# Exploring a nanobody against a myelin P2-like protein, swap by swap

The target was a myelin P2 protein-like sequence from Comatulida, and the binder was a nanobody.

Target: MPSADKFVGVYGLHKSENFDEYMKALGVGMILRNLGNTAKPTLTVTANGDSLKFFSQTTLKNTTIEFTIGKEAESSTMDGRKIKSTVVWDGEKLKEVQVSVDGKGKTTTIEREMNDEGDLVITCTVDNIVGVRVYRKK

Starting nanobody: EVQLQESGGGLVQAGGSLRLSCAASGSIANIEYIGWYRQAPGKQREVVAVISRSGSGMYVDSVKGRFTISRDNAKNTVYLQMNSLKPEDTAVYYCNVIDFGLFGAGEWGKGTLVTVSS

The predicted pose of the binder on its target:
């Protein structure tokens, strides 16, 4: 039985592959894409049972993502679009499907897994575009 | 926990000016990017301006030369000075932190309504 505790940690962005094309496929404008391509965020992950919290800065609620595995939630993308998502286990991975609230946006998939080196690997897919972000423990 | 609150909206004639404020309940000095967004009726929320930690402003083309984003770290406030307002600038304006470590934004404030009449 997989446990969310394996994702707990403080990470720095180690590698980013094809993220510009992923953002472009979502219609993210050039300002946010340029910033996203050069940013090197720190990511903190905590867990309490099936509930996970991801945040980049400890003092800002605006930069915290929370979800409970199996529960649908509403949130927004980095460019401000409203989405619904559910996160479920797919083997050892967490799989999140994000759909637009208005039904007119593209559907995206986010997968989160640990690799053999202990990195948090986040894979984002829209259409046939796959972006990969690798976070390494600090 | 730091929260952001928008203010300064109102009704203004075309060609007029308004200054919006984004007040934080705590320090913004170490926040990399803060943006102003707007949402017009029936449209998706969109970014209009972003300010970096160093104070460099970035703008979408539709507001370049008319809007100025600024930050005052001593007051923990980000401003959007809007000049030469047009009816198409009518929207609810929101501020939020922009963070590329997350695949979503956190919570949003209630925003501040700007109505530009002809």
């Amino acid at each position: 039985m997989p446990s969310a505790d394996k994702f707990v940690g403080v990470y720095g962005l180690h590698k980013s592959e094809n993220f510009d094309e992923y953002m472009k496929a979502l219609g993210v404008g050039m300002i946010l894409r340029n910033l996203g391509n050069t940013a090197k965020p720190t990511l903190t992950v905590t867990a309490n049972g099936d509930s996970l919290k991801f945040f980049s800065q400890t003092t800002l609620k605006n930069t915290t993502i929370e979800f409970t595995i199996g529960k649908e939630a509403e949130s927004s993308t980095m460019d401000g679009r409203k989405i619904k998502s559910t996160v479920v286990w797919d083997g050892e991975k967490l799989k999140e499907v994000q759909v637009s609230v208005d039904g007119k946006g593209k559907t995206t998939t986010i997968e989160r897994e640990m690799n053999d080196e202990g990195d948090l690997v986040i894979t984002c897919t829209v259409d046939n575009i796959v972006g990969v972000r690798v976070y390494r423990k600090k | 926990e730091v929260q952001l609150q928008e203010s300064g909206g109102g009704l203004v004639q075309a060609g007029g000016s308004l200054r919006l404020s984004c007040a934080a309940s705590g320090s913004i000095a170490n926040i990399e990017y803060i943006g102003w967004y707007r949402q017009a009726p029936g449209k998706q929320r969109e970014v209009v301006a972003v300010i970096s930690r160093s104070g460099s402003g970035m703008y979408v083309d539709s507001v370049k030369g008319r809007f100025t984003i600024s930050r005052d770290n001593a007051k923990n406030t980000v401003y959007l000075q809007m000049n030469s307002l047009k009816p198409e600038d009518t929207a609810v304006y929101y501020c939020n932190v922009i963070d590329f470590g997350l695949f979503g934004a956190g919570e949003w404030g209630k925003g501040t309504l700007v109505t530009v009449s002809s």

The nanobody bound mainly through its CDR3 loop. Its Phe100 lay against a helix carrying target Leu32 and Leu35, while its Leu102 reached strands around target Phe54 and Ile65. Binder Val2, Ile31 and Val97 gathered around target Leu60. Numbering is sequential along each chain.

Every structure and binding effect here was computed, not measured. Each step began from the baseline, the best design so far.

## Y59D and A105Y

Binder Tyr59 grazed target Ile31, and binder Ala105 shared a backbone hydrogen bond with target Ser76. With these swaps, the predicted hold loosened sharply. No reliable pose emerged, so neither the new charge nor the added bulk could be singled out.

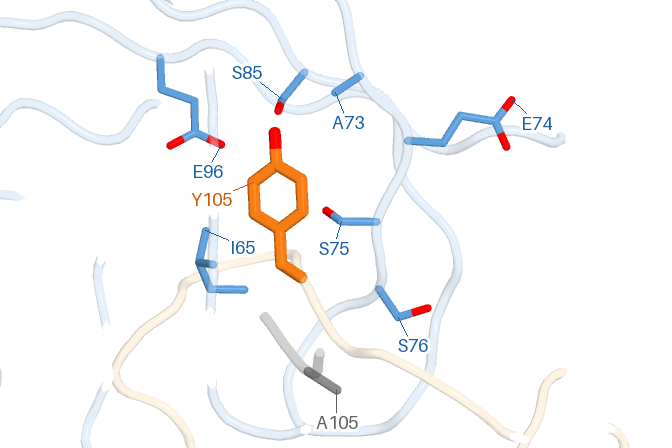
A105Y laid onto the earlier pose near target Ser75, Ser76 and Glu96, with the old side chain gray, the new one orange and target residues blue. Throughout, dashed lines are the polar contacts of just the one model drawn; the text counts only contacts that most of the models share.

## V50L and V97R

Binder Val50 rested on target Ile31, and binder Val97 on target Leu60. With this pair adopted, the target was expected to be held far more weakly. The binder could not be placed confidently; a charge beside that leucine was one possible cause.

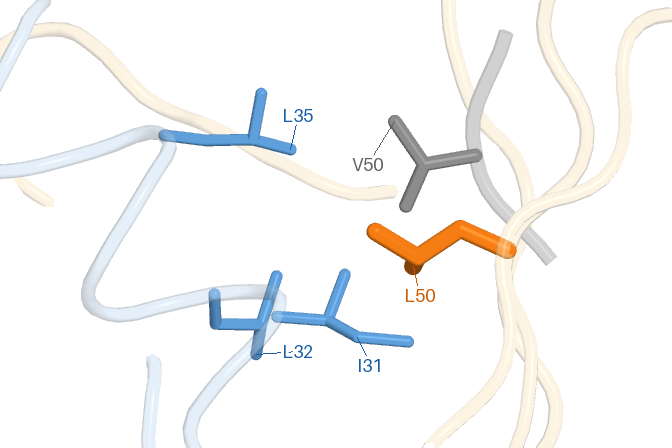
V50L beside target Ile31, Leu32 and Leu35.

## N30H and F100R

Binder Asn30, in CDR1, had no steady partner, whereas Phe100 covered target Leu32, Leu35, Gly36, Ala39 and Met78. The swaps severely compromised predicted affinity. The pose became uncertain. Arginine plausibly suited this greasy patch poorly, though it was not tested alone.

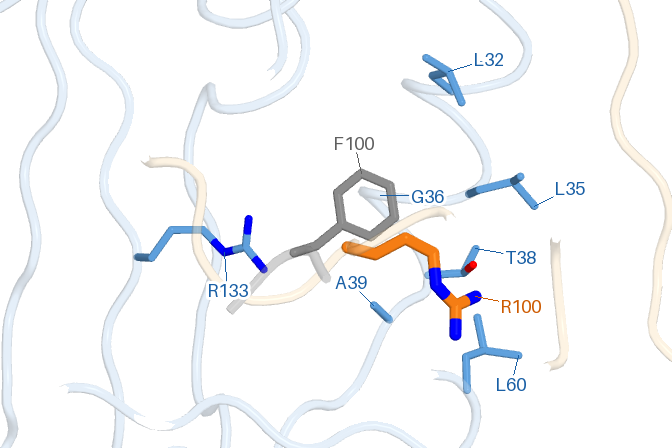
F100R near target Leu32, Leu35 and Arg133.

## V97L

This swap enlarged the binder valine touching target Leu60. In the model, it left the binder much worse at binding. The leucine met target Lys61 instead, and binder Val2 and Ile31 also lost target Leu60, suggesting that one extra carbon disrupted the whole cluster.

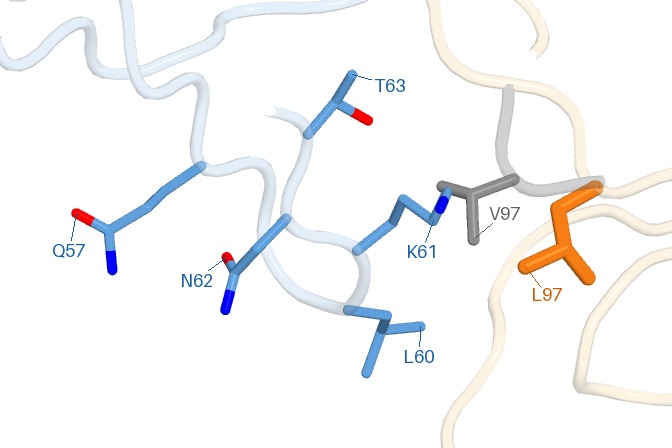
V97L among target Leu60, Lys61 and Thr63.

## A105G and G106P

Binder Ala105 and Gly106 made backbone hydrogen bonds to target Ser76 and Asn62, respectively. Predicted affinity stayed about the same, and the baseline stood. Glycine kept the first bond, while proline, lacking an amide hydrogen, lost the second, which therefore seemed dispensable.

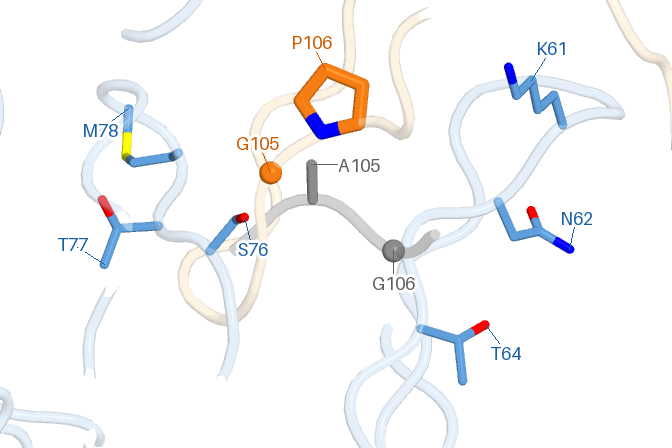
A105G and G106P near target Asn62 and Ser76.

## G101L and E107R

Binder Gly101 skimmed target Pro41, Leu43 and Tyr135, and the backbone of binder Glu107 bonded to target Asn62. The predicted outcome was a loss of affinity. Leucine reached target Leu43, Ser56 and Ile65, but arginine found no lasting partner and the pose shifted, perhaps to accommodate the leucine.

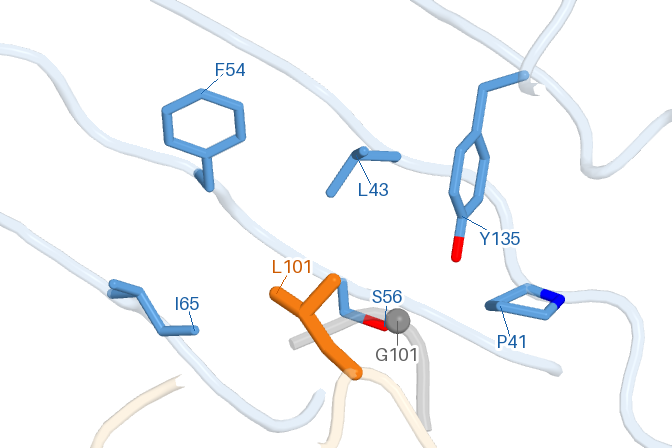
G101L near target Leu43, Ser56 and Ile65.

## Y59I

Binder Tyr59, in CDR2, only brushed target Ile31. With Y59I, the modelled hold loosened. Isoleucine made the same glancing contact, while binder Val2 and Ile31 lost target Leu60. The local contacts did not explain why.

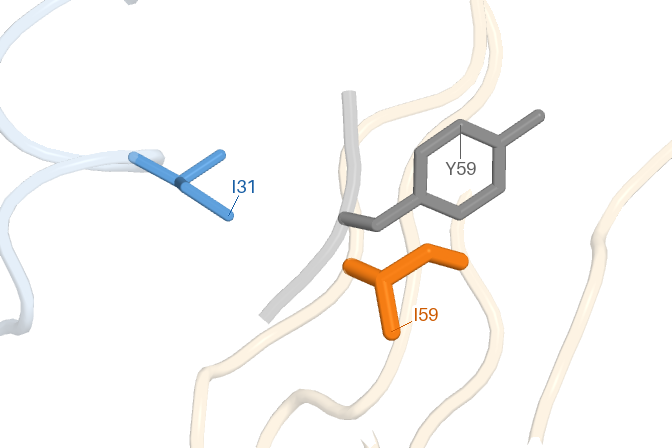
Y59I beside target Ile31.

## L102V and A105S

Binder Leu102 nestled against target Leu43, Phe54, Phe55 and Thr63 through Ile65, while binder Ala105 paired with target Ser76. With both swaps adopted, the target was expected to be held more tightly, and this became the baseline.

Valine kept only target Phe54, Phe55 and Ile65, and serine preserved the backbone bond. Framework Arg45 of the binder gained hydrogen bonds to target Ser76 and Gly80. The benefit may have come from this resettling, but neither swap could claim it alone.

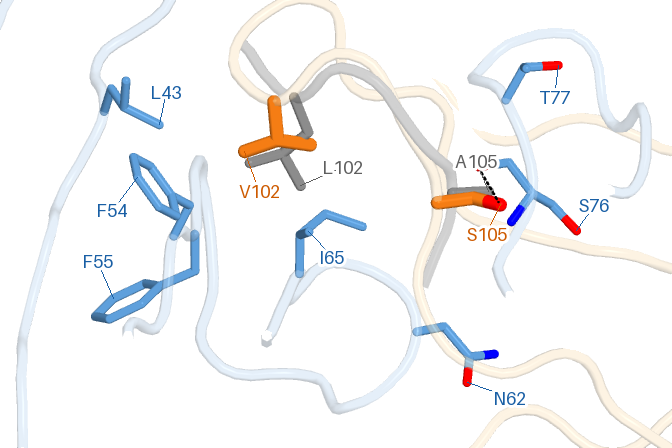
L102V and A105S near target Phe54, Ile65 and Ser76.

## V97S and G106R

Binder Val97 now leaned on target Thr63, and binder Gly106 lightly touched target Asn62, Thr64 and Ile65. These swaps badly compromised computed affinity. No dependable pose remained, so crowding by arginine and lost valine packing were only guesses.

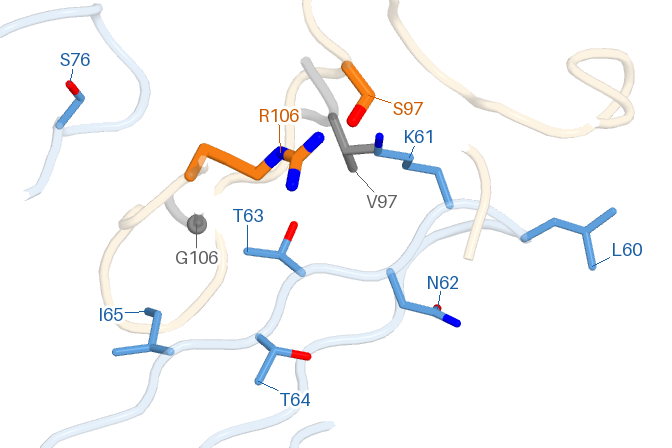
V97S and G106R near target Asn62, Thr63 and Ile65.

## V97A

This swap trimmed the binder valine resting on target Thr63. In the model, binding appeared about as good as before, and the baseline kept valine. Alanine only grazed target Leu60 and Thr63, so the position seemed to tolerate shrinking better than growth.

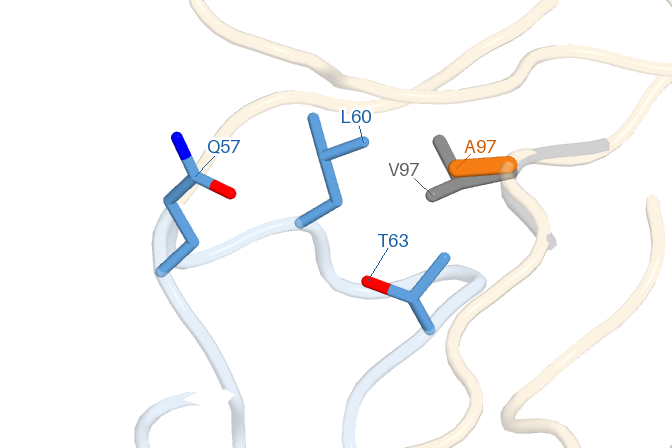
V97A near target Gln57, Leu60 and Thr63.

## V102L and G104R

Binder Val102 touched target Phe54, Phe55 and Ile65, while binder Gly104 sat loosely by target Ile65 and Ser76 through Met78. Predicted affinity went up, and both swaps entered the baseline.

The restored leucine recovered its broader packing. Arginine lay along target Ile65, hydrogen-bonded to Ser75 and formed a salt bridge with Glu96. Its long hydrocarbon stem and charged tip probably suited a site with a greasy wall and an acidic partner, though this step did not separate the two swaps.

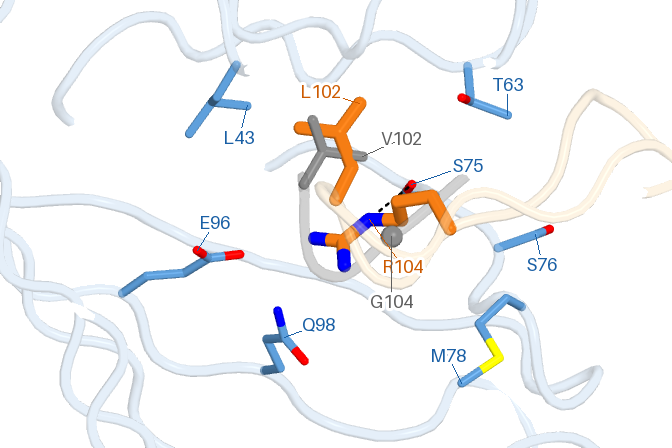
V102L and G104R near target Leu43, Ser75 and Glu96.

## I31T and G101S

Binder Ile31 now only brushed target Thr58 and Leu60, and binder Gly101 still skimmed target Pro41, Leu43 and Tyr135. The prediction for this pair was a loss of affinity. Threonine stayed peripheral and serine pressed on target Pro41, while binder Ile98 and Phe103 lost target Met78 and Met23, respectively. Even a small side chain may have nudged the loop.

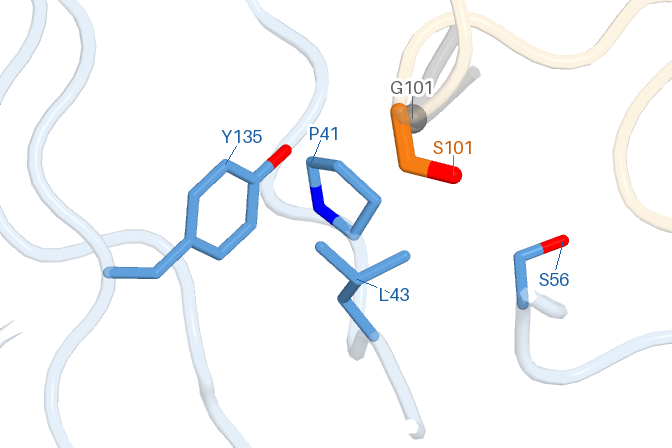
G101S near target Pro41, Leu43 and Tyr135.

## L102G

This swap removed the binder side chain spanning target Leu43, Phe54 and Ile65. With L102G, the computed hold loosened greatly. Glycine scarcely reached target Ile65 and Arg112, and the pose moved, consistent with losing a hydrophobic anchor and making the loop floppier.

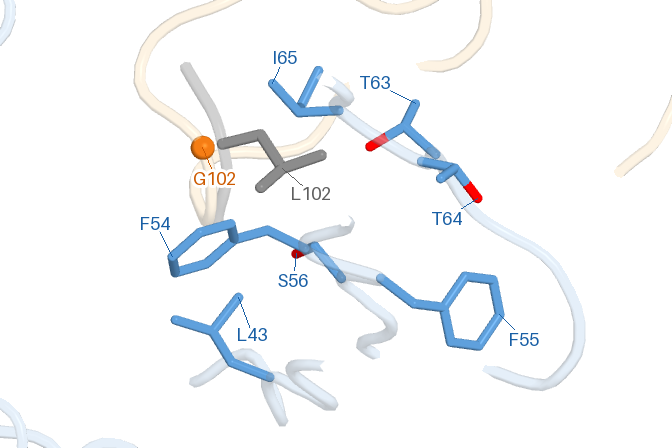
L102G near target Leu43, Phe54 and Ile65.

## R104Q

Binder Arg104 engaged target Ile65, Ser75 and Glu96. With glutamine in its place, the target was expected to be held more weakly. The first two contacts survived but the salt bridge did not, suggesting that the charge pair contributed to arginine's value.

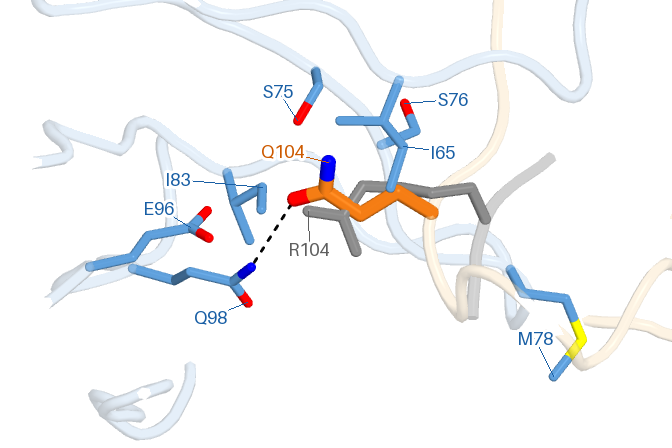
R104Q near target Ile65, Ser75 and Glu96.

## F100I

Binder Phe100 still covered target Leu32, Leu35, Gly36, Ala39 and Met78, its backbone bonding to target Arg133. The swap greatly boosted predicted affinity and joined the baseline.

Isoleucine kept just target Leu35 and Met78, while binder Phe103 gained target Val28. A smaller hydrophobic side chain may have let the loop settle more comfortably, although the contacts alone did not explain so large a gain.

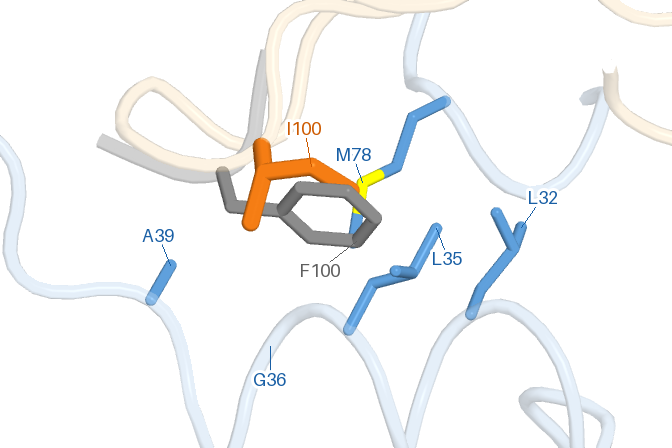
F100I near target Leu32, Leu35 and Met78.

## D99I and G101W

Binder Asp99 hydrogen-bonded to target Ser56 and Thr63, and binder Gly101 grazed target Pro41, Ser56, Arg133 and Tyr135. In the model, the pair left the binder far worse at binding. Isoleucine still touched target Thr63 but could not supply those bonds. Tryptophan met target Pro41 and Ser56, while its loop neighbours lost target Met78 and Phe54. Lost polarity and crowding may both have mattered.

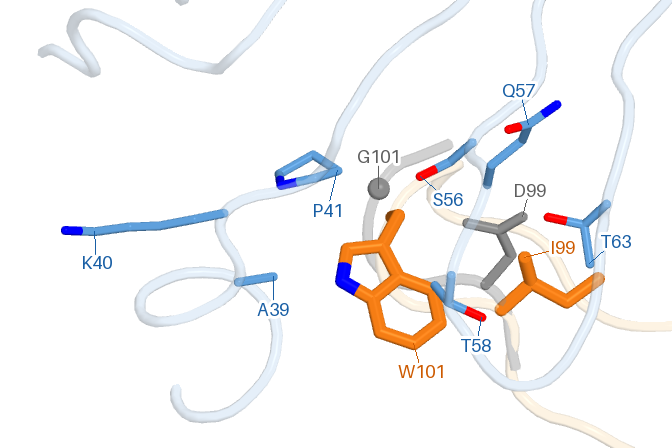
D99I and G101W near target Pro41, Ser56 and Thr63.

## L102Y

Binder Leu102 sat against target Phe54, Phe55, Ser56 and Ile65. Predicted affinity for L102Y fell steeply. Tyrosine retained only target Phe54 and Ile65, and binder Arg45 lost target Gly80. The larger, polar-tipped ring probably fitted poorly where leucine and valine had been accepted.

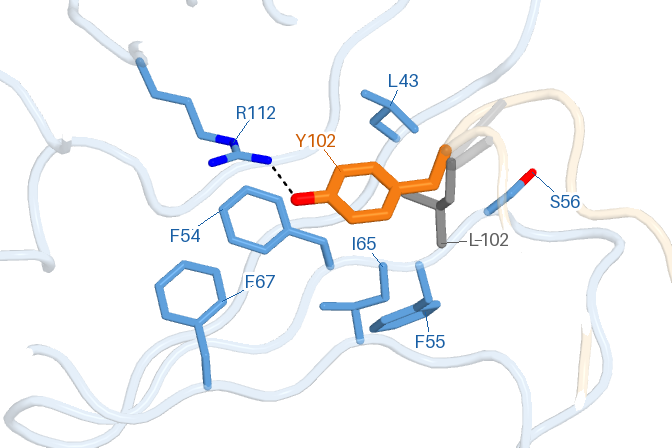
L102Y near target Phe54, Phe55 and Ile65.

## What this target wants

The best design came from the F100I step. It carried F100I, G104R and A105S, and was predicted to bind far better than the start.

Final nanobody: EVQLQESGGGLVQAGGSLRLSCAASGSIANIEYIGWYRQAPGKQREVVAVISRSGSGMYVDSVKGRFTISRDNAKNTVYLQMNSLKPEDTAVYYCNVIDIGLFRSGEWGKGTLVTVSS

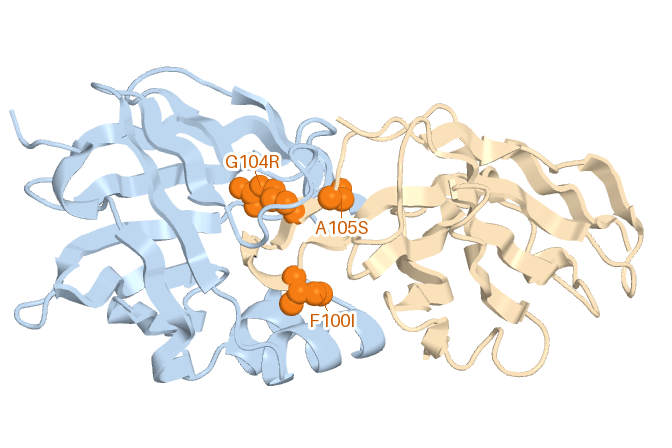
The final complex, with the target pale blue, the binder pale orange and the side chains changed by F100I, G104R and A105S as orange spheres.

The predictions favored a CDR3 with well-fitted hydrophobic side chains: isoleucine at 100 against target Leu35 and Met78, and a medium aliphatic residue at 102 against target Phe54 and Ile65. Binder Phe103, never varied, added packing on target Met23, Leu26 and Val28.

Around that core, they favored matched polar groups, most clearly arginine at 104 for target Glu96. Binder Asp99 bonded to target Ser56 and Thr63, and binder Ser105 to target Ser76 and Thr77, though neither position was changed alone.

On the binder, the predictions argued against glycine or tyrosine at 102, enlarging Val97 and replacing Tyr59. Evidence from paired swaps also cautioned against a charge at 100, a bulky ring at 105 and adding a side chain at Gly101.